# Redesigning a nanobody against YlbF

The target was the cell fate regulator YlbF (YheA/YmcA/DUF963 family) from Anaerobranca, possibly a single domain of it: MNIYDKAYELAKSLKELPEYKEYQRLAEIIKKDSNTLEILLDFRKKNYEIQKMQLAGKTVDPKKIEEGKKLYEIIKLNKYANDFLAMEYRLGKIILDLQRILGESIKMEFPVEDITH

The starting binder was a nanobody of 118 residues: QVQLQESGGGLVQAGGSLRLSCAASGTIDSINTMGWYRQAPGKERELVAGIFRDGSTKYADSVKSRFTISRDNAKNTVYLQMNSLKPEDTAVYYCAALLMRYFSELYWGQGTQVTVSS

The predicted pose of the binder on its target:
């Protein structure tokens, strides 16, 4: 049994996920609606900028987070955008769970002495 | 909602060690990242160490090789083992969690003081 054959089987299974198929279908629908696409891209940009600041340890103005949450509520009124974001979240969680499973499977720690003594 | 409880801070002499703990409770299934930040007097809060859901880690250059972040998933607890402590490590250490959600707030613990004496 080849480990890479198993990896390709997993990749094939990922492509067959209903979440992935729906994600792709919704993306094509949204691309044809320029108003929905523009709002969704603005939403994603704003979320990215906030996460970038948070991971750098910087204080984010709570009003910016609240504005993003309000924008999210507006986007959820659009069925295609809401369903797209739901699929994106579910796919993201699946990918992170797979990464966790693989990362916990073997431990590649090489003990070294602290040479700064 | 996520709640973070820190413990393990204190006073230690230079060269010593401390182990910080941060227990998470509440809606923990959506936590993407947990980590430790610190803030020395008059300085901005800075990332010390983070651990991602996949087990990968990130360290500030100033603590690399001396500090180790680890996680016990069964206890939903993240640890910071701090070895070879220096006076410049003196700060309030904060546990933080970021949820896998759009426009999520960064959740903070109350902080624990670490003081390293010469």
């Amino acid at each position: 049994m080849n480990i890479y054959d198993k990896a390709y089987e997993l990749a094939k299974s990922l492509k067959e996920l209903p979440e992935y198929k729906e994600y792709q279908r919704l993306a094509e629908i949204i691309k044809k609606d320029s108003n929905t696409l523009e709002i969704l891209l603005d939403f994603r940009k704003k979320n990215y900028e906030i996460q970038k600041m948070q991971l750098a340890g910087k204080t984010v103005d709570p009003k910016k987070i609240e504005e993003g949450k309000k924008l999210y509520e507006i986007i959820k009124l659009n069925k295609y955008a809401n369903d797209f974001l739901a699929m994106e979240y579910r796919l993201g969680k699946i990918i992170l769970d797979l990464q966790r499973i693989l990362g916990e499977s073997i431990k590649m720690e090489f003990p070294v002495e602290d040479i700064t003594h | 909602q996520v709640q973070l409880q820190e413990s393990g801070g204190g006073l230690v002499q230079a060269g010593g060690s401390l182990r910080l703990s941060c227990a998470a409770s509440g809606t923990i299934d959506s936590i993407n990242t947990m980590g430790w930040y610190r803030q020395a007097p008059g300085k901005e809060r800075e990332l010390v160490a983070g651990i991602f859901r996949d087990g990968s880690t990130k360290y500030a250059d100033s603590v690399k090789s001396r500090f180790t972040i680890s996680r016990d998933n069964a206890k939903n607890t993240v640890y910071l083992q701090m070895n070879s402590l220096k006076p410049e490590d003196t700060a309030v250490y904060y546990c933080a969690a970021l949820l896998m959600r759009y426009f999520s707030e960064l959740y903070w613990g109350q902080g624990t003081q670490v003081t390293v004496s010469s």

The site where the binder was eventually placed was mostly helical. It included a stretch of the target from F43 to A56, the loop beginning at G57, residues I65 to Y72, and a run from L85 to E104 that mixed hydrophobic and charged side chains.

Every verdict on binding here came from a prediction, and the structures too were computed rather than measured. Residues are numbered sequentially along each chain, not by an antibody scheme. A script chose the mutations, all in the binder, and each variant was built on the running best and compared with it.

1. Y102D, in the binder's CDR3 loop, was predicted to be deleterious. It exchanged an aromatic ring for a short acid, but neither the start nor the variant could be placed reliably on the target, so there were no contacts to explain the result. The starting design remained the running best.

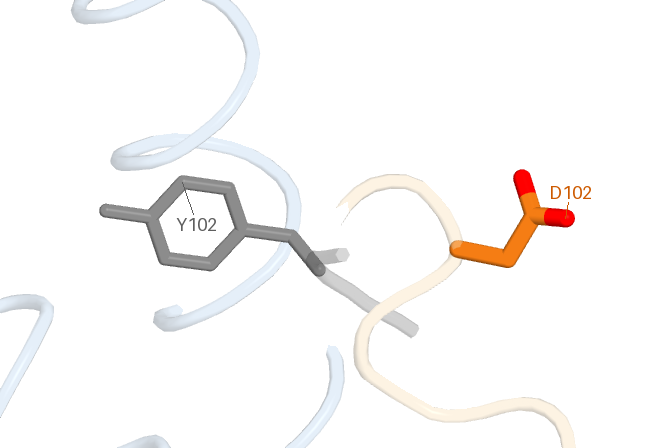
Y102D is shown with the old binder laid onto the new pose, the old side chain gray and the new one orange; target residues, blue in close-ups, are too distant to appear. Here and below, any dashes link polar atoms that lie close in one sampled model; a bond that most other predictions lack is treated as absent in the text.

2. M100F, also in CDR3, came out ahead in the prediction and became the running best. The binder now had a credible position, with its new ring lying against target Y89, G92, K93 and L96. A glycine leaves a shallow hollow on a helix, and a flat, rigid phenylalanine may have filled the one at G92 better than a flexible methionine.

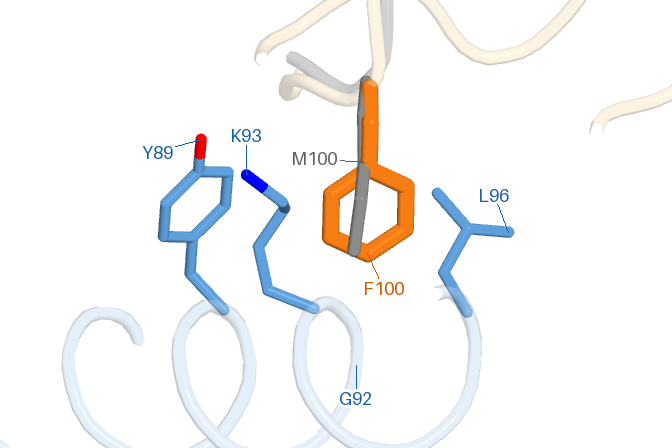
M100F is shown with target Y89, G92, K93 and L96.

3. R53V in CDR2 and E105P in CDR3 were together predicted to stabilize the complex greatly, and both were kept. Binder R53 had formed a salt bridge with target D97 but also sat near the positive charge of target R100. Valine gave up both charge interactions while still resting on target L96 and R100. Proline stayed against target I65 and lost the glutamate's salt bridge to target K69. Less repulsion and a stiffer loop were plausible benefits, but the binder also shifted, and neither mutation was tested alone.

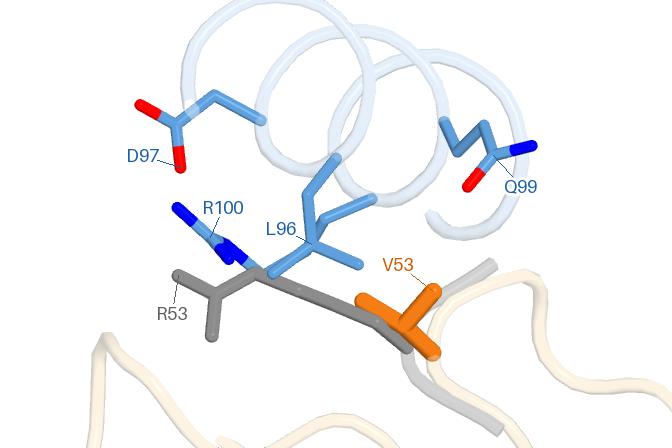
R53V is shown with target L96, D97, Q99 and R100.

4. F100I and Y102R, both in CDR3, came out far behind in the prediction and were discarded. Binder F100 had covered the patch around target G92, while binder Y102 had touched target F43, N47, Y72 and L85 and hydrogen bonded to E88 and the L85 backbone. With both rings gone, no reliable placement remained. The pair probably anchored the loop, though the loss could not be divided between them.

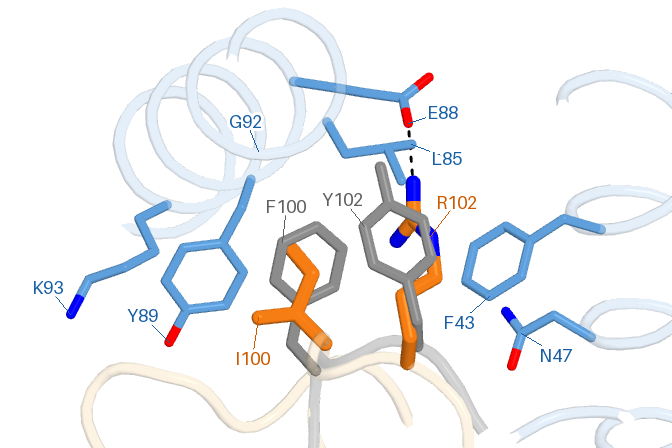
Y102R and F100I are shown with target F43, N47, L85, E88, Y89, G92 and K93.

5. R101K, in CDR3, was predicted to be neutral and was not kept. Arginine and lysine both only grazed target N47 and Y89, so the swap left the charge and the marginal contact as they were.

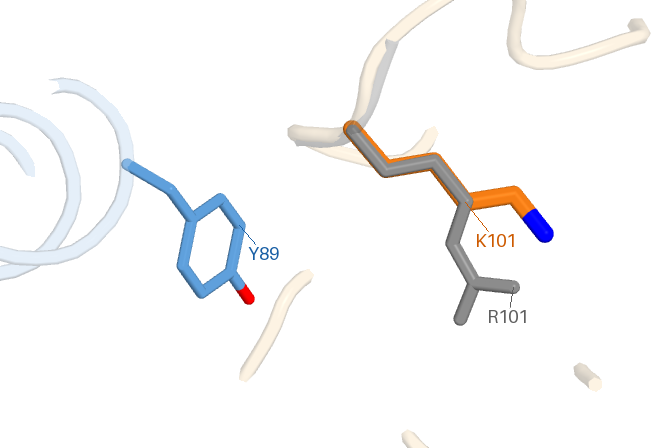
R101K is shown with target Y89.

6. T33Y in CDR1 and L106M in CDR3 were predicted to be beneficial, giving a new running best. Binder T33 had only brushed target L55, and binder L106 had done the same at target Q54; their replacements settled against those residues. Binder framework Y37 also gained contact with L55 and a hydrogen bond to its backbone, and the binder's D29 backbone bonded to target R100. Fuller coverage of Q54 and L55 may have outweighed the losses, which included binder Y102's contact with target Y72 and its bond to the L85 backbone.

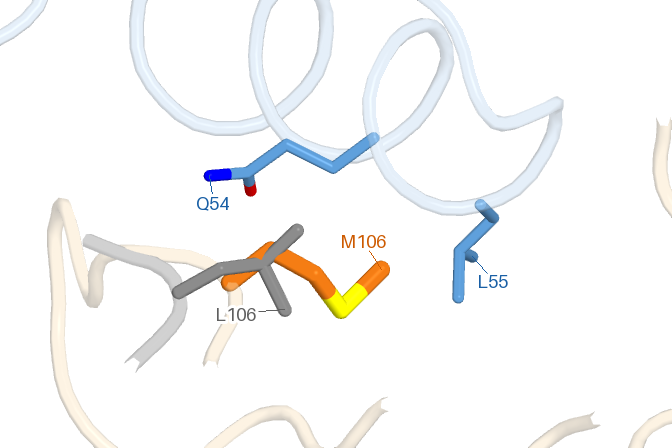
L106M is shown with target Q54 and L55.

7. N32Q, in CDR1, came out level in the prediction, so the running best stood. The asparagine had rested on target L96, whereas the longer glutamine only skimmed Q51 and L96. A new hydrogen bond from the binder's I31 backbone to target R100 may have offset looser packing here and around binder Y102.

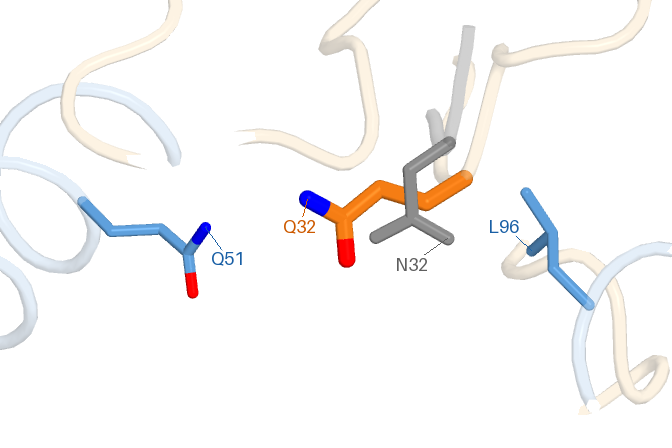
N32Q is shown with target Q51 and L96.

8. F52W and D54G, both in CDR2, left predicted binding about the same and were not adopted. Tryptophan lay on target L55 as phenylalanine had. Glycine gave up the aspartate's packing on target Q99, retaining only faint contact with Q99 and G103. Unless their effects cancelled, neither the larger ring nor the missing acid mattered much.

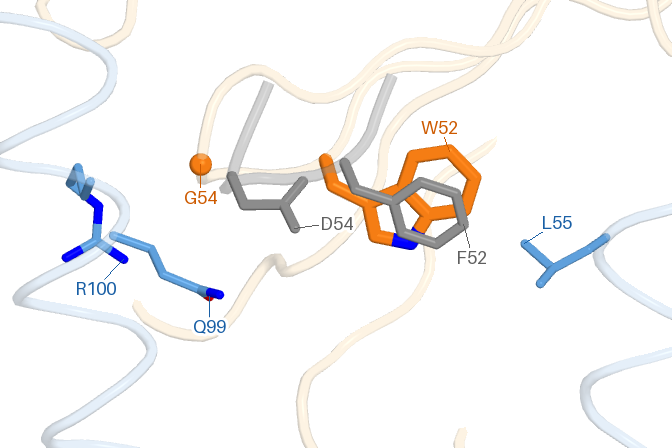
D54G and F52W are shown with target L55, Q99 and R100.

9. V53L, in CDR2, was predicted to destabilize the complex, and valine stayed. Valine had touched both target L96 and R100, but leucine reached only L96. The binder's D29 backbone also lost its hydrogen bonds to target K93 and R100, and binder N73 left target E104. The longer side chain may have propped this face of the nanobody away from the helix.

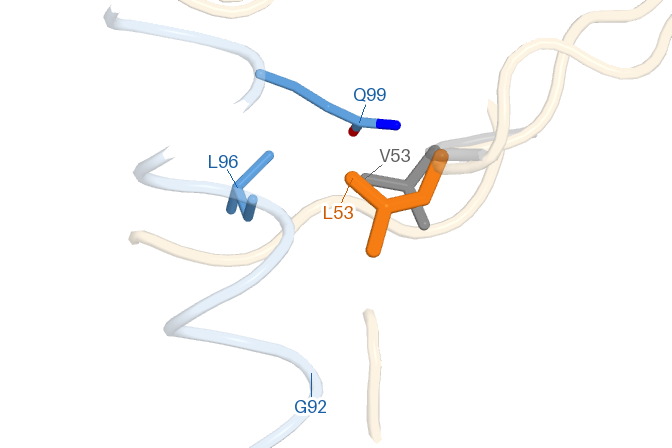
V53L is shown with target G92, L96 and Q99, with the old binder laid onto the new pose.

10. N32Q in CDR1 and D54G in CDR2 were predicted to be neutral as a pair, and the running best was unchanged. Their packing on target L96 and Q99, respectively, dwindled to light touches. The result suggested that neither original side chain was essential to the interface.

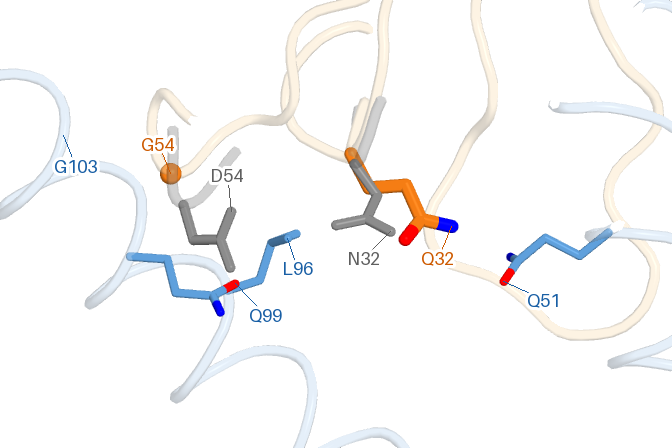
D54G and N32Q are shown with target Q51, L96, Q99 and G103.

11. F100L and S104A, both in CDR3, roughly tied with the running best in the prediction and were set aside. Leucine still covered target Y89, G92 and K93, though it missed L96, so an aromatic ring appeared not to be strictly required. Binder position 104 bonded to target Q54 through its backbone, which alanine could do as well as serine.

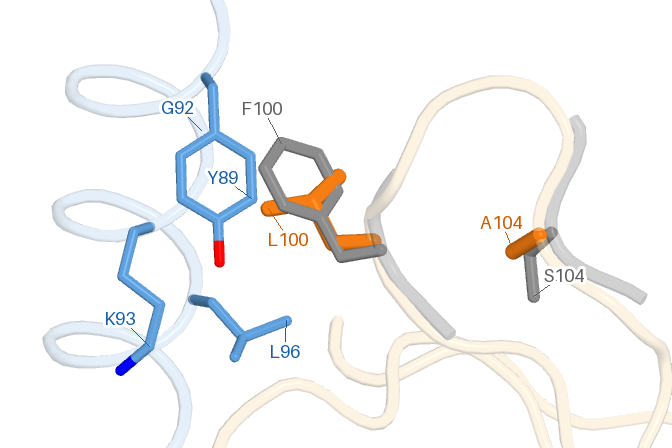
F100L and S104A are shown with target Y89, G92, K93 and L96.

12. F52W alone, in CDR2, was predicted to be neutral, and phenylalanine was retained. Either ring sat against target L55, with no contact changes elsewhere. The extra surface of tryptophan apparently found nothing more to cover.

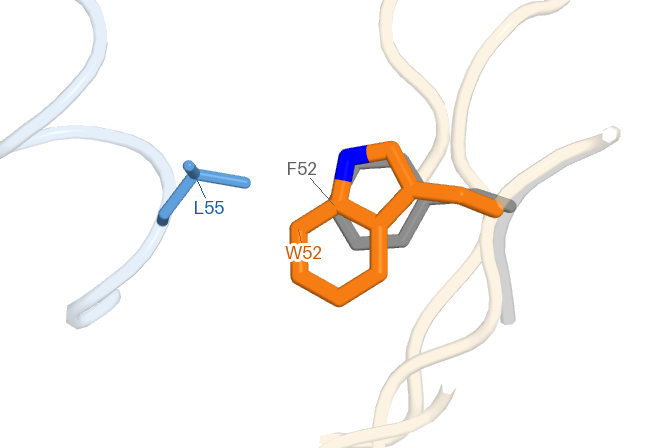
F52W is shown with target L55.

13. L98I, near the base of CDR3, came out behind in the prediction and was dropped. Both isomers touched target Q54 and L55, so the local contacts did not explain the result. Farther away, binder R45 lost its hydrogen bond to the target's G57 backbone, and binder Y102 traded target R44 and N47 for Y72. Branching closer to the backbone may have changed how the loop was seated.

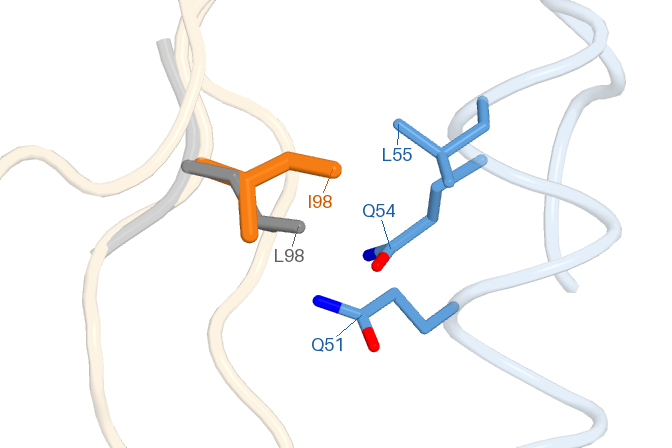
L98I is shown with target Q51, Q54 and L55.

14. D29V and I31Q in CDR1, D54H in CDR2 and Y102A in CDR3 were jointly predicted to be deleterious, and none was kept. Binder position 29 lost its backbone bonds to target K93 and R100, and position 31 lost its light contact, while histidine stayed on target Q99. Alanine at 102 reached only target F43, giving up R44, N47 and the hydrogen bond to E88. The whole binder shifted as well, so no single mutation could be blamed.

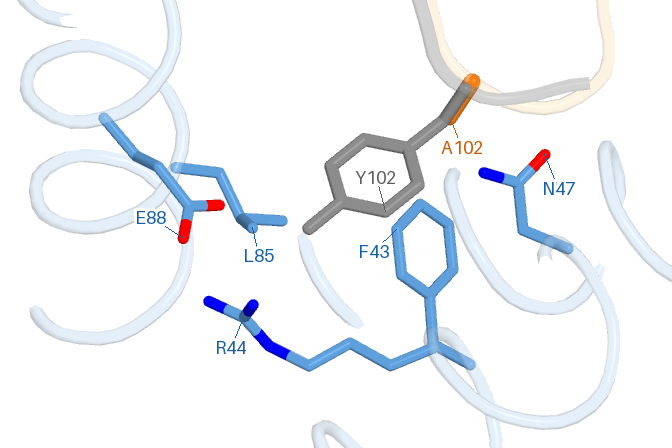
Y102A is shown with target F43, R44, N47, L85 and E88.

15. I28T and N32Q in CDR1, D54G in CDR2 and R101E in CDR3 came out ahead in the prediction, and all were carried forward. The backbones of binder T28 and I31 now hydrogen bonded to target R100, binder V53 added contact with target Q99, and binder Y102 exchanged target R44 and N47 for Y72. Binder E101 merely brushed target Y89, where arginine had made no lasting contact. Since N32Q with D54G had been neutral, the gain probably involved I28T, R101E or their interplay with that pair.

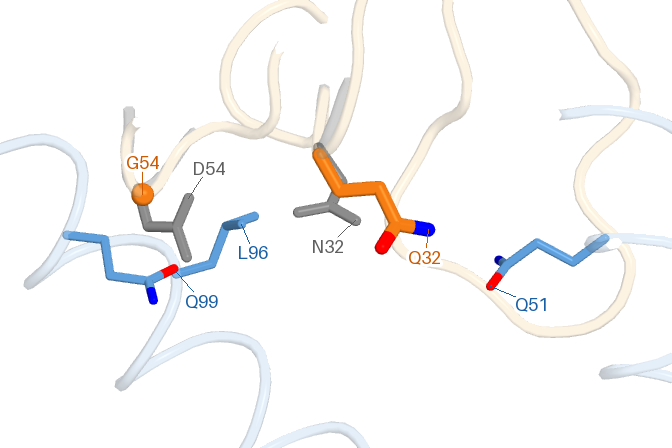
N32Q and D54G are shown with target Q51, L96 and Q99.

16. Y102A by itself, in CDR3, was predicted to destabilize the complex and was rejected. Tyrosine had nestled among target F43, Y72 and L85, hydrogen bonding to E88 and the L85 backbone. Alanine kept only F43. This variant isolated the value of the tyrosine, whose ring and hydroxyl seemed well matched to a hydrophobic patch with hydrogen bond acceptors at its edge.

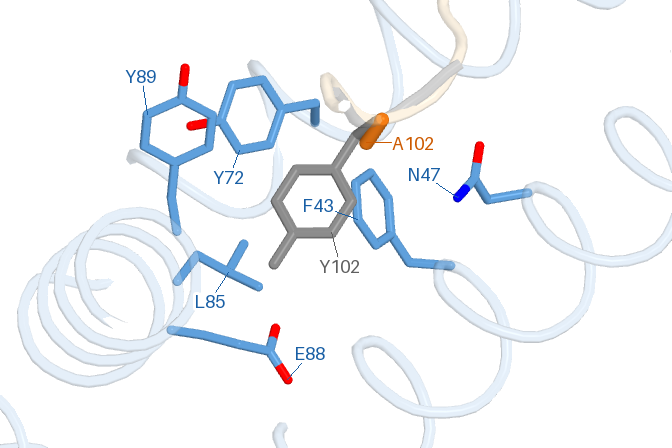
Y102A is shown with target F43, N47, Y72, L85, E88 and Y89.

17. D29S and I31L in CDR1, with F100Y and S104R in CDR3, were predicted to be strongly deleterious, leaving the running best in place. The binder lost the salt bridge from D29 to target K93 and the backbone bonds from positions 29 and 31 to target R100. Tyrosine at 100 kept the same neighbors as phenylalanine. Arginine at 104 preserved the backbone bond to target Q54 but brought a positive charge near target K69. A loosened CDR1 and charge repulsion were both plausible causes.

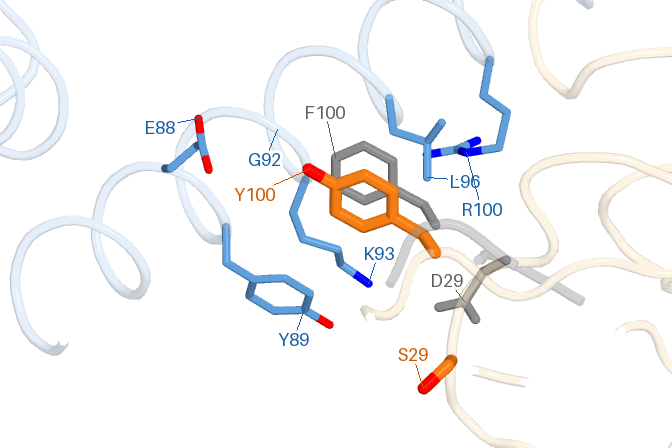
F100Y and D29S are shown with target E88, Y89, G92, K93, L96 and R100.

18. T28N, in CDR1, made little difference to predicted binding and was not kept. Asparagine had no stable contact, losing the threonine's backbone bond to target R100, and binder Y102 lost its bond to the target's L85 backbone. A regained bond from the binder's D29 backbone to target K93 may have compensated.

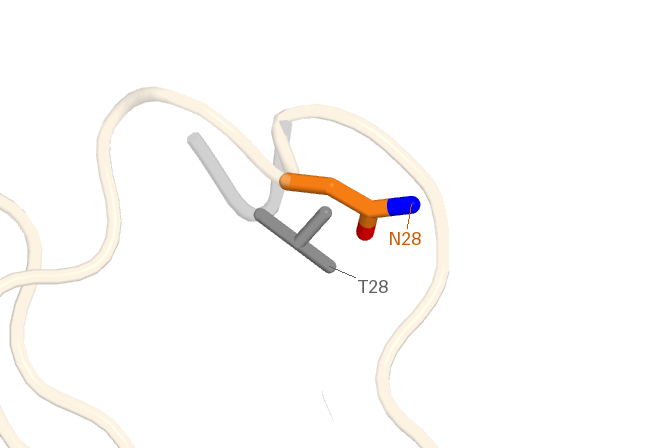
T28N is shown, with no target residue near enough to be drawn.

The best design overall was variant 15, which came out far ahead of the start in the prediction and had a confidently modelled interface. It carried I28T, N32Q, T33Y, R53V, D54G, M100F, R101E, E105P and L106M.

Its sequence was: QVQLQESGGGLVQAGGSLRLSCAASGTTDSIQYMGWYRQAPGKERELVAGIFVGGSTKYADSVKSRFTISRDNAKNTVYLQMNSLKPEDTAVYYCAALLFEYFSPMYWGQGTQVTVSS

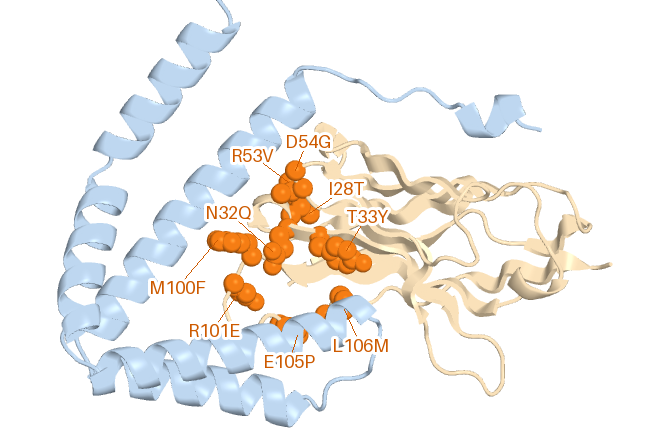
The final complex is shown with the target pale blue, the binder pale orange and the side chains that differ from the start as orange spheres.

Against this target, the predictions favored a CDR3 with large hydrophobic anchors. Binder position 100 suited phenylalanine over target Y89, G92, K93 and L96, with leucine apparently tolerated. Position 102 favored tyrosine, which combined packing with a hydrogen bond to target E88. Binder F103 lay among target F43, K46, N47, I50 and G68, although it was never varied.

Around target Q54 and L55, the favored binder offered aromatic rings at 33, 37 and 52, leucine at 98 and methionine at 106. Along the target helix bearing K93, L96 and R100, it offered a compact valine at 53, an aspartate at 29 to pair with K93, and a CDR1 backbone close enough to hydrogen bond to R100. Binder positions 28, 32, 54 and 101 appeared more forgiving.

The predictions disfavored a small or charged residue at binder position 102, and even the conservative swaps to leucine at 53 and isoleucine at 98. With less certainty, because the mutations came in groups, they also argued against disturbing binder D29 and I31 together, and against placing a positive charge beside target R100 or K69.